User: The target is a DUF5615 domain-containing protein from Archaea.

Target sequence: MILDIILDVNIPKKVKKMNNGTRVLHIGDVDTTMSDDDILHITSKFNSLIVTHDRKLALRASKKYRALYLKRNLSAQQIATCLDRNKKILKHASLFCSAEDCSNCS

Starting nanobody, numbered sequentially along the chain: EVQLVESGGGLVQAGGSLGLSCSASGLDLDINIMGWYRQAPGKQREFVARILGDSVTKYADTVKGRFTISRDNAKNTVYLQMNSLKPEDTAVYYCSSKDVFDREYWGQGTLVTVSS

Computed backbone of the complex, before any changes:
Amino acid sequence: MILDIILDVNIPKKVKKMNNGTRVLHIGDVDTTMSDDDILHITSKFNSLIVTHDRKLALRASKKYRALYLKRNLSAQQIATCLDRNKKILKHASLFCSAEDCSNCS
Amino acid sequence: EVQLVESGGGLVQAGGSLGLSCSASGLDLDINIMGWYRQAPGKQREFVARILGDSVTKYADTVKGRFTISRDNAKNTVYLQMNSLKPEDTAVYYCSSKDVFDREYWGQGTLVTVSS
């Protein structure tokens, strides 16, 4: 079973609708108050990329899983574009990525 | 084709218990967000419970401690065990699914009537 992307609650839900063909879960569709432990459990279960504005959650997730930290100053369209540009790299890249200005992760 | 079929509704006395089933076809229970909603006459449909995966659940405050959502992947079935039923729980209960492409699916509903 594969789930490509998990969007933390702090990512606008409409970002999910802007990614054709991508298997995306938004945590808010399950529980808007979901604990970090449950978020990490789902991330592990589905081997997904976790996307969040919460740097601490991203760093914690990156110990075992792929994580993308984004600054809060991005619009939903900018986030969707950033995910599209980085999703190929993040499938094969390091466990932690920060795309603060929506540049490619290195 | 995705289909969700609820069963198990009926008449039950207050304080009693009732188990609902949702038989799913054409979808993967493990990755989809499965849920139960209900609609009483003259009211808006309201959330009851959701399950993702094997153990991540959410309940409406009005049913916490009384209702339990669960699933059986071998039978491709989601359950709602309802205990300590009250007349206020009288509604048509709907099974729902949301897939990873944000597509939503609904069953036809099953009527639960709780008499005082």

Advisor: All structures and changes in binding described here are predictions, not measurements.

User: What does Gly53Glu + Val56Ile do in the binder's CDR2? Gly53 grazes the target's Lys45, and Val56 rests on its Met34 and Ile42.

Advisor: Computed binding goes down sharply, so the starting design remains the current lead. No reliable pose emerges, leaving no contacts to show which substitution is responsible.

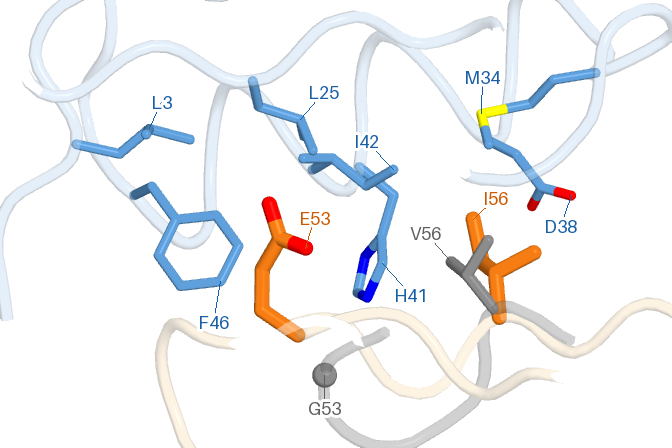
Gly53Glu + Val56Ile laid onto the starting pose near the target's Met34 and Ile42, with old side chains gray, new ones orange and target residues blue. Throughout, dashed lines are the polar contacts of just the one model drawn; a bond that most other predictions lack is treated as absent in the text.

User: What about Ile33Tyr + Leu52Tyr + Phe101Gln? Ile33 in CDR1 touches the target's Leu25, Asp29 and Val30, Leu52 its Leu25, Val30 and Ile42, and Phe101 in CDR3 its Arg23.

Advisor: The modelled interaction gets much weaker, with no dependable placement for the nanobody. Two tyrosines may crowd the hydrophobic patch around the target's Leu25, though losing Phe101 could also matter.

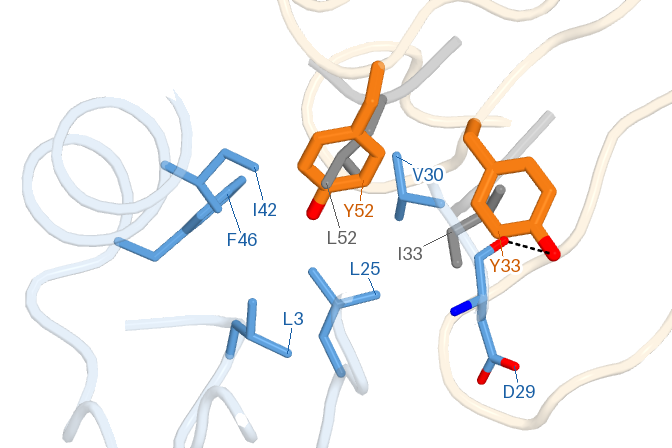
Leu52Tyr and Ile33Tyr near the target's Leu25, Val30 and Ile42.

User: And Asp30Met + Gly53Asp + Val56Ile? Asp30 in CDR1 forms a salt bridge with the target's Lys45, beside Gly53, while Val56 covers the target's Met34 and Ile42.

Advisor: This is predicted to improve binding and becomes the current lead. Asp53 takes over the salt bridge, Met30 brushes the target's Ile2 and Phe46, and Ile56 keeps the Ile42 contact. Pairing with Lys45 from CDR2 may suit the geometry better, although no substitution is isolated.

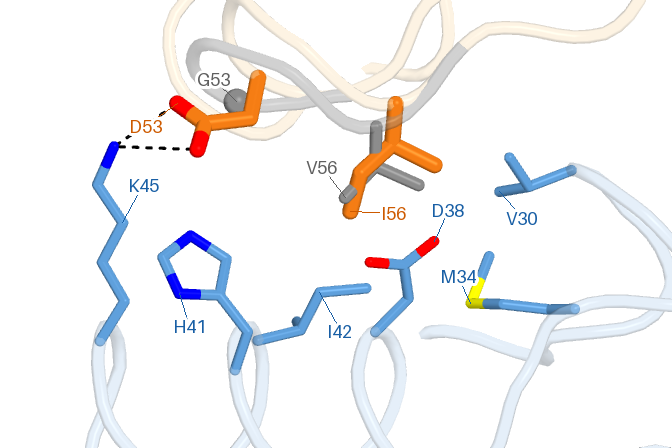
Val56Ile and Gly53Asp with the target's Ile42 and Lys45.

User: How does Leu52Trp + Val100Trp fare? Leu52 sits on the hydrophobic patch. Val100 touches the target's Leu3 and Arg23 and makes a backbone hydrogen bond with its Val24.

Advisor: It is expected to reduce affinity greatly. The complex has no convincing pose, perhaps because one or both tryptophans are too bulky.

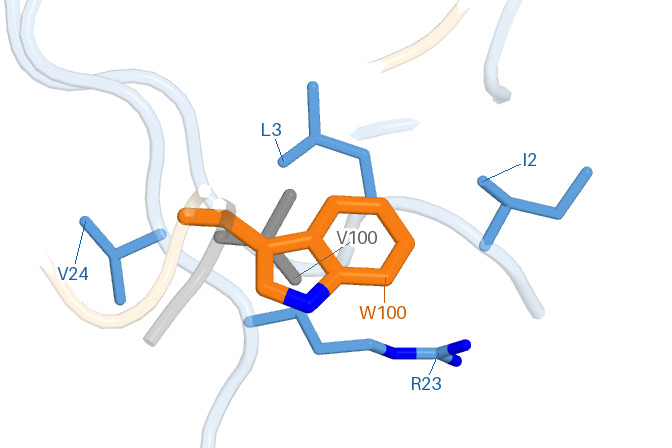
Val100Trp beside the target's Leu3, Arg23 and Val24.

User: Take Ile56Val + Asp102Asn. Ile56 contacts the target's Ile42, and Asp102 pairs with its Lys16 while lying near its like-charged Asp29.

Advisor: Computed binding goes down. Val56 reaches the target's Met34 as well as Ile42, and Asn102 still touches Lys16 but without a salt bridge. That attraction may be worth more than relief from the repulsion, though the smaller valine could contribute.

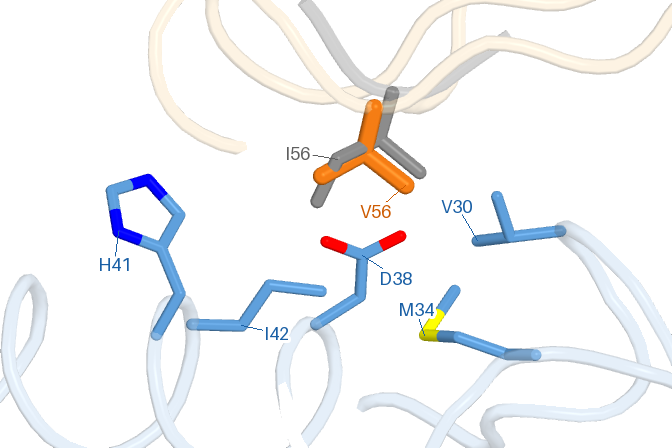
Ile56Val near the target's Met34 and Ile42.

User: What happens with Ile31Glu + Asp53Gly + Lys98Leu? Ile31 lies against the target's Phe46, Asp53 pairs with its Lys45, and Lys98 in CDR3 pairs with its Asp29, close to its Lys16.

Advisor: The modelled interaction gets far weaker, and the binding mode is uncertain. The design removes two salt bridges and puts a charge beside an aromatic ring, but these possible costs cannot be separated.

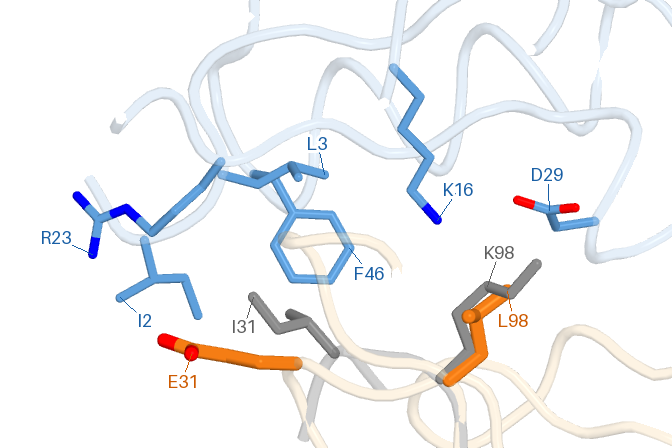
Lys98Leu and Ile31Glu with the target's Asp29 and Phe46.

User: And Ile31Tyr + Lys58Asn? Ile31 meets the target's Phe46, and Lys58 in CDR2 forms a salt bridge with the target's Asp31.

Advisor: The pair is predicted to impair binding. Tyr31 touches the target's Ile2 and Phe46. Asn58 stays against Asp31 and hydrogen-bonds to the target's Val30 backbone, while Lys98 loses its packing against Asp29. The new contacts apparently do not repay the lost charge pair.

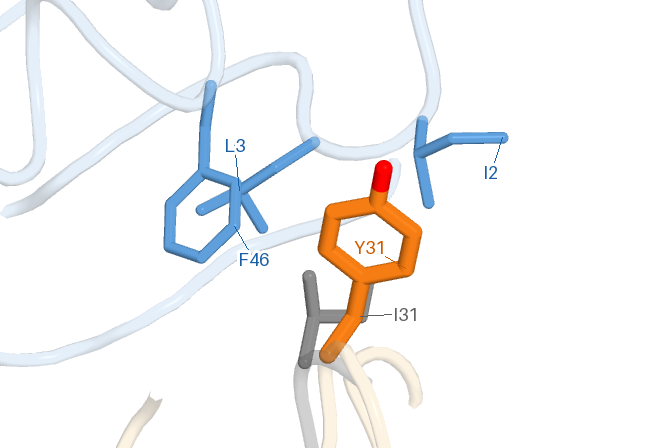
Ile31Tyr beside the target's Ile2 and Phe46.

User: What of Leu52Ile + Asp102Glu? Leu52 spans the target's Leu25, Val30 and Ile42, and Asp102 pairs with its Lys16.

Advisor: Computed binding goes down. Glu102 keeps the salt bridge, but Ile52 no longer reaches Ile42. Ile56 gains the target's Met34, and Lys98 again loses packing against Asp29. Isoleucine branches closer to the backbone than leucine and may cover the patch less well.

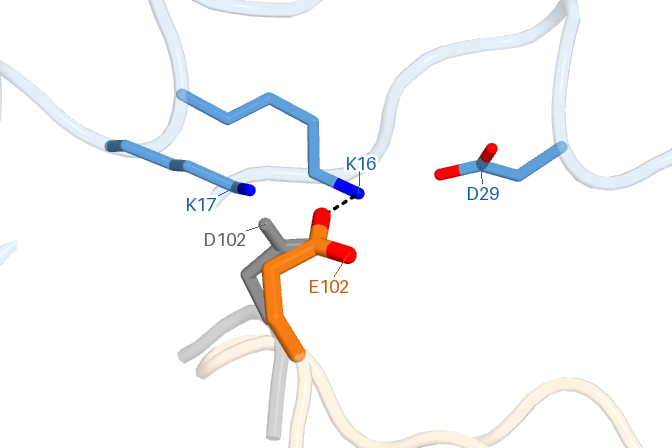
Asp102Glu near the target's Lys16, Lys17 and Asp29.

User: Consider Ile33Lys + Asp102Gln. Ile33 rests on the target's Leu25, Asp29 and Val30, and Asp102 offsets the charge of its Lys16.

Advisor: A large reduction in affinity is expected, and no trustworthy pose forms. Lysine might pair with Asp29, but it would bring charge onto a largely hydrophobic surface, while glutamine cannot form the Lys16 salt bridge. Either could be costly.

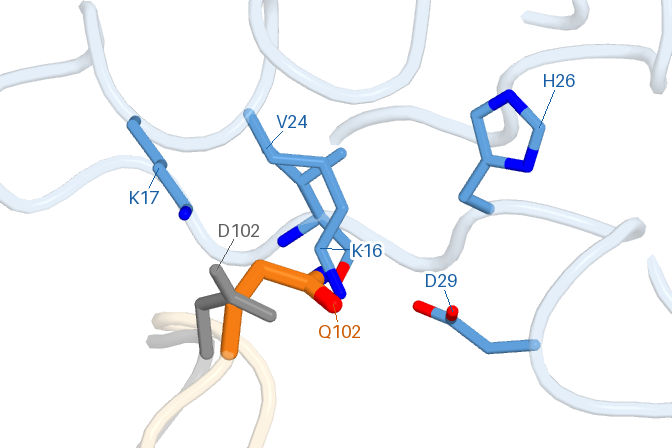
Asp102Gln laid onto the current lead's pose near the target's Lys16 and Lys17.

User: What about Leu52Trp + Lys58Tyr? Leu52 covers the hydrophobic patch, and Lys58 pairs with the target's Asp31.

Advisor: The modelled interaction weakens greatly, without a settled pose. Both designs containing Trp52 behave this way, suggesting it is too large, though here a salt bridge is also removed.

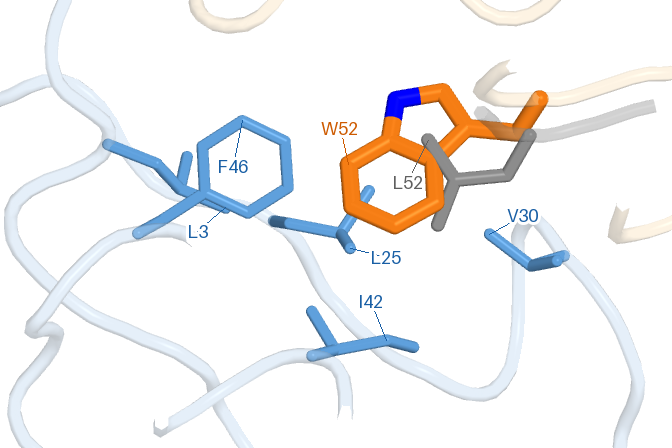
Leu52Trp among the target's Leu25, Val30, Ile42 and Phe46.

User: And Leu52Phe + Val100Ala? Leu52 touches the target's Leu25, Val30 and Ile42, while Val100 touches its Leu3 and Arg23 and bonds to its Val24 backbone.

Advisor: Computed binding goes up, making this the current lead. Phe52 keeps leucine's contacts and adds the target's Phe46. Ala100 gives up Leu3 but retains the others, and the binder's Asp99 gains a backbone hydrogen bond to the target's Lys16. Phenylalanine plausibly fills the patch without tyrosine's hydroxyl or tryptophan's bulk, though alanine may also help CDR3 settle.

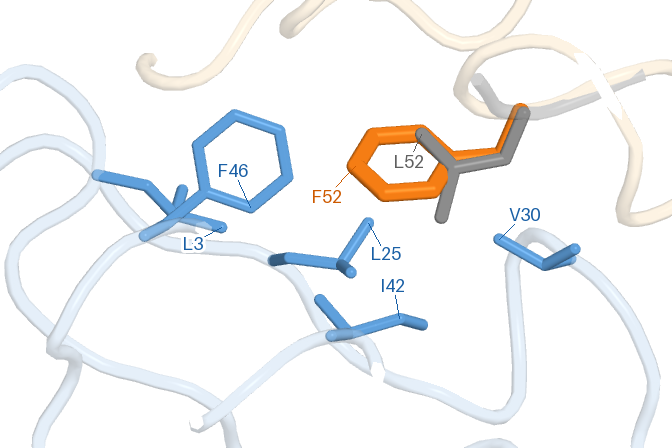
Leu52Phe with the target's Leu25, Val30, Ile42 and Phe46.

User: How about Ala100Asp + Phe101Gln? Ala100 touches the target's Arg23 and bonds to its Val24 backbone. Phe101 now lies across its Gly21, Thr22 and Arg23.

Advisor: This is predicted to impair binding severely. Asp100 forms a salt bridge with Arg23 but loses the backbone bond, and Gln101 finds no lasting contact. The binder's Asp99 and Asp102 also lose their links to the target's Lys16 and Lys17, respectively. One new charge pair seems a poor exchange for a well-seated CDR3.

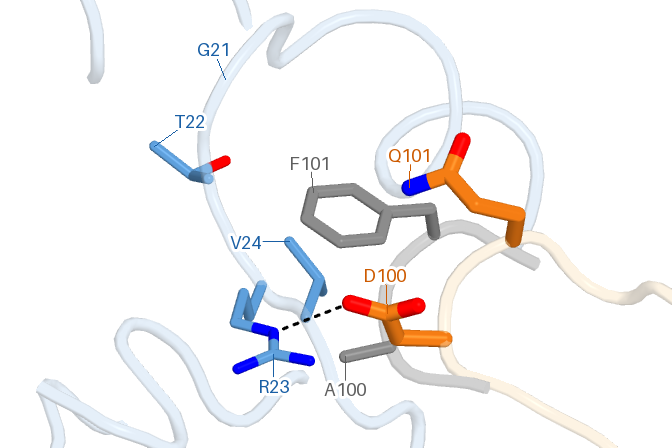
Ala100Asp + Phe101Gln near the target's Gly21, Thr22, Arg23 and Val24.

User: What does Asp28Glu + Leu29Phe do? Neither of these CDR1 residues consistently touches the target.

Advisor: It is expected to enhance affinity and becomes the current lead. Glu28 contacts the target's Met1 and forms a salt bridge with its Arg23, which Ile31 now touches too. Glutamate's extra length probably brings the charge within reach. Phe29 makes no steady contact, so any contribution would be indirect.

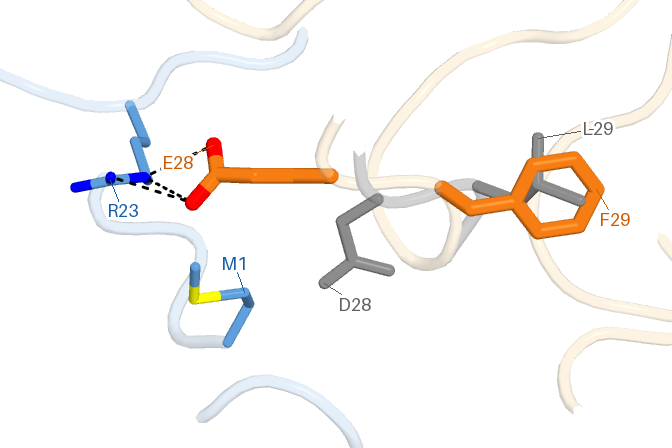
Asp28Glu + Leu29Phe with the target's Met1 and Arg23.

User: And Glu28Leu + Phe52Ile + Asp53Tyr? Glu28 meets the target's Met1 and Arg23, Phe52 fills the hydrophobic patch, and Asp53 pairs with the target's Lys45.

Advisor: Computed binding goes down steeply. Leu28 only grazes Arg23, and Ile31 loses it. Ile52 misses the target's Ile42 and Phe46, while Tyr53 leans on Lys45 and Phe46. Losing two salt bridges and part of the hydrophobic contact likely adds up.

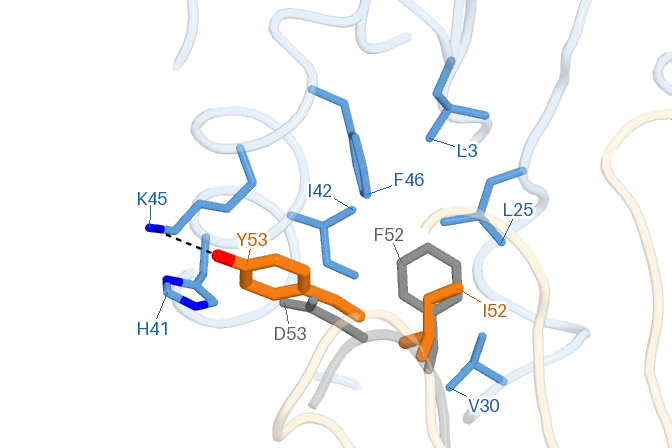
Phe52Ile and Asp53Tyr near the target's Ile42, Lys45 and Phe46.

User: What about Phe101Ser + Asp102Glu? Phe101 covers the target's Gly21, Thr22 and Arg23, and Asp102 pairs with both its Lys16 and Lys17.

Advisor: The modelled interaction gets much weaker. Ser101 merely brushes Lys16, and Glu102 keeps only the Lys16 salt bridge. Ala100 loses its backbone bond, Ile31 leaves the target's Phe46, and the binder's Arg50 loses a hydrogen bond to Asp29. Lys98 also nears the target's like-charged Lys13. Such widespread changes suggest that the Phe101 ring helps anchor the pose.

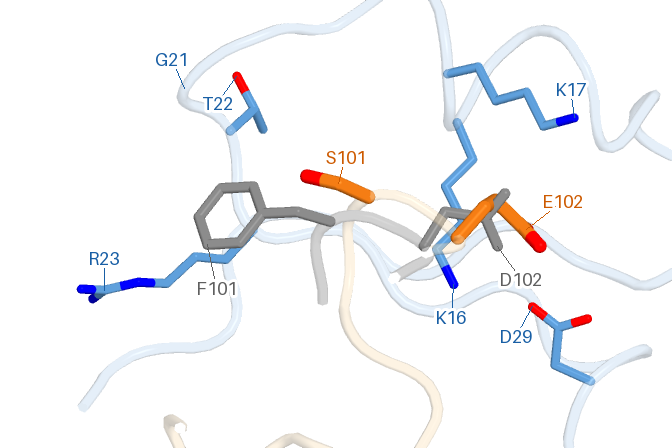
Phe101Ser + Asp102Glu with the target's Lys16, Lys17 and Arg23.

User: Take Met30Glu + Asp54Glu. Met30 rests on the target's Phe46, and Asp54 in CDR2 has no regular partner.

Advisor: Computed binding is essentially unchanged, so the current lead stays. Glu30 still touches Phe46, and Glu54 remains free of steady contacts. Both positions appear tolerant of these changes.

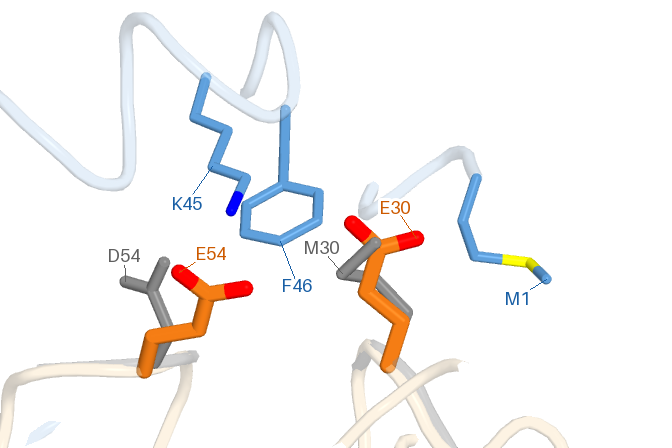
Met30Glu + Asp54Glu near the target's Lys45 and Phe46.

User: And Asp54Glu + Lys98Leu? Asp54 has no steady contact, while Lys98 forms a salt bridge with the target's Asp29.

Advisor: The modelled interaction stays about as strong, and the current lead is kept. Glu54 again finds no partner, and Leu98 rests on Asp29 without a charge pair. This salt bridge seems dispensable, perhaps because lysine there also sits near the target's Lys16.

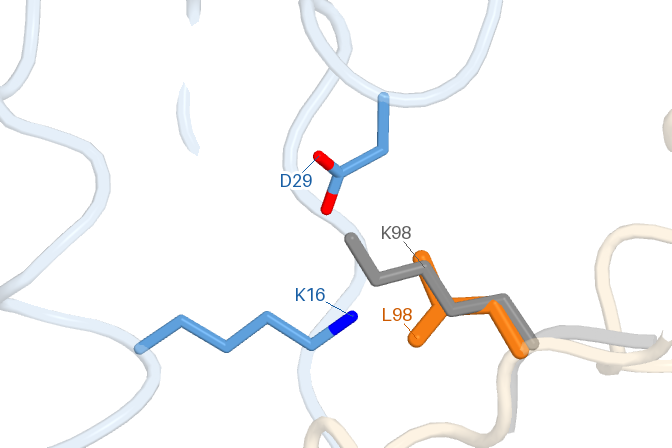
Lys98Leu beside the target's Lys16 and Asp29.

User: Which design is best overall?

Advisor: The one carrying Asp28Glu + Leu29Phe + Asp30Met + Leu52Phe + Gly53Asp + Val56Ile + Val100Ala. Its predicted binding is far stronger than the start's, and its interface is modelled with confidence.

Final sequence: EVQLVESGGGLVQAGGSLGLSCSASGLEFMINIMGWYRQAPGKQREFVARIFDDSITKYADTVKGRFTISRDNAKNTVYLQMNSLKPEDTAVYYCSSKDAFDREYWGQGTLVTVSS

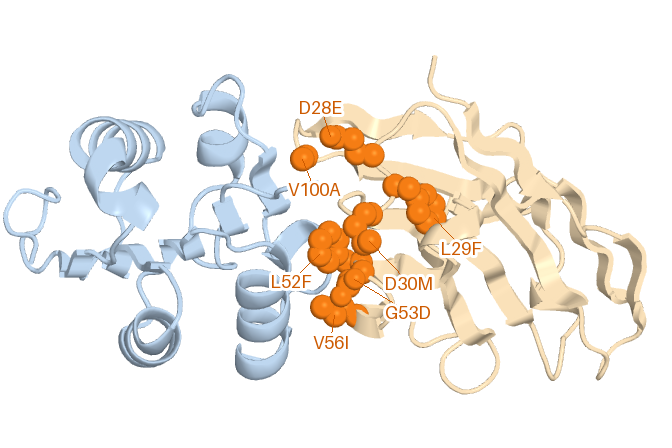
The final complex, with the target pale blue, the binder pale orange and side chains that differ from the start as orange spheres.

User: What does this target want from a binder?

Advisor: Since substitutions come in groups, single-position preferences are inferences. The predictions favor a hydrophobic center, with the binder's Ile31, Ile33, Phe52 and Ile56 covering the target's Leu25, Val30, Met34, Ile42 and Phe46. Around it they favor matched charges: the binder's Glu28 with the target's Arg23, Asp53 with Lys45, Lys58 with Asp31, and Asp102 with Lys16 and Lys17. The binder's Arg50, never varied, hydrogen-bonds to the target's Asp29 and Val30 backbone.

In CDR3, they favor a small, uncharged residue at 100 that preserves the backbone bond to the target's Val24, followed by Phe101. Binder positions 30, 54 and 98 look more permissive. They argue against tryptophan, tyrosine or isoleucine at 52, charges at 31 or 33, polar replacements for Phe101, and lengthening or neutralizing Asp53 or Asp102.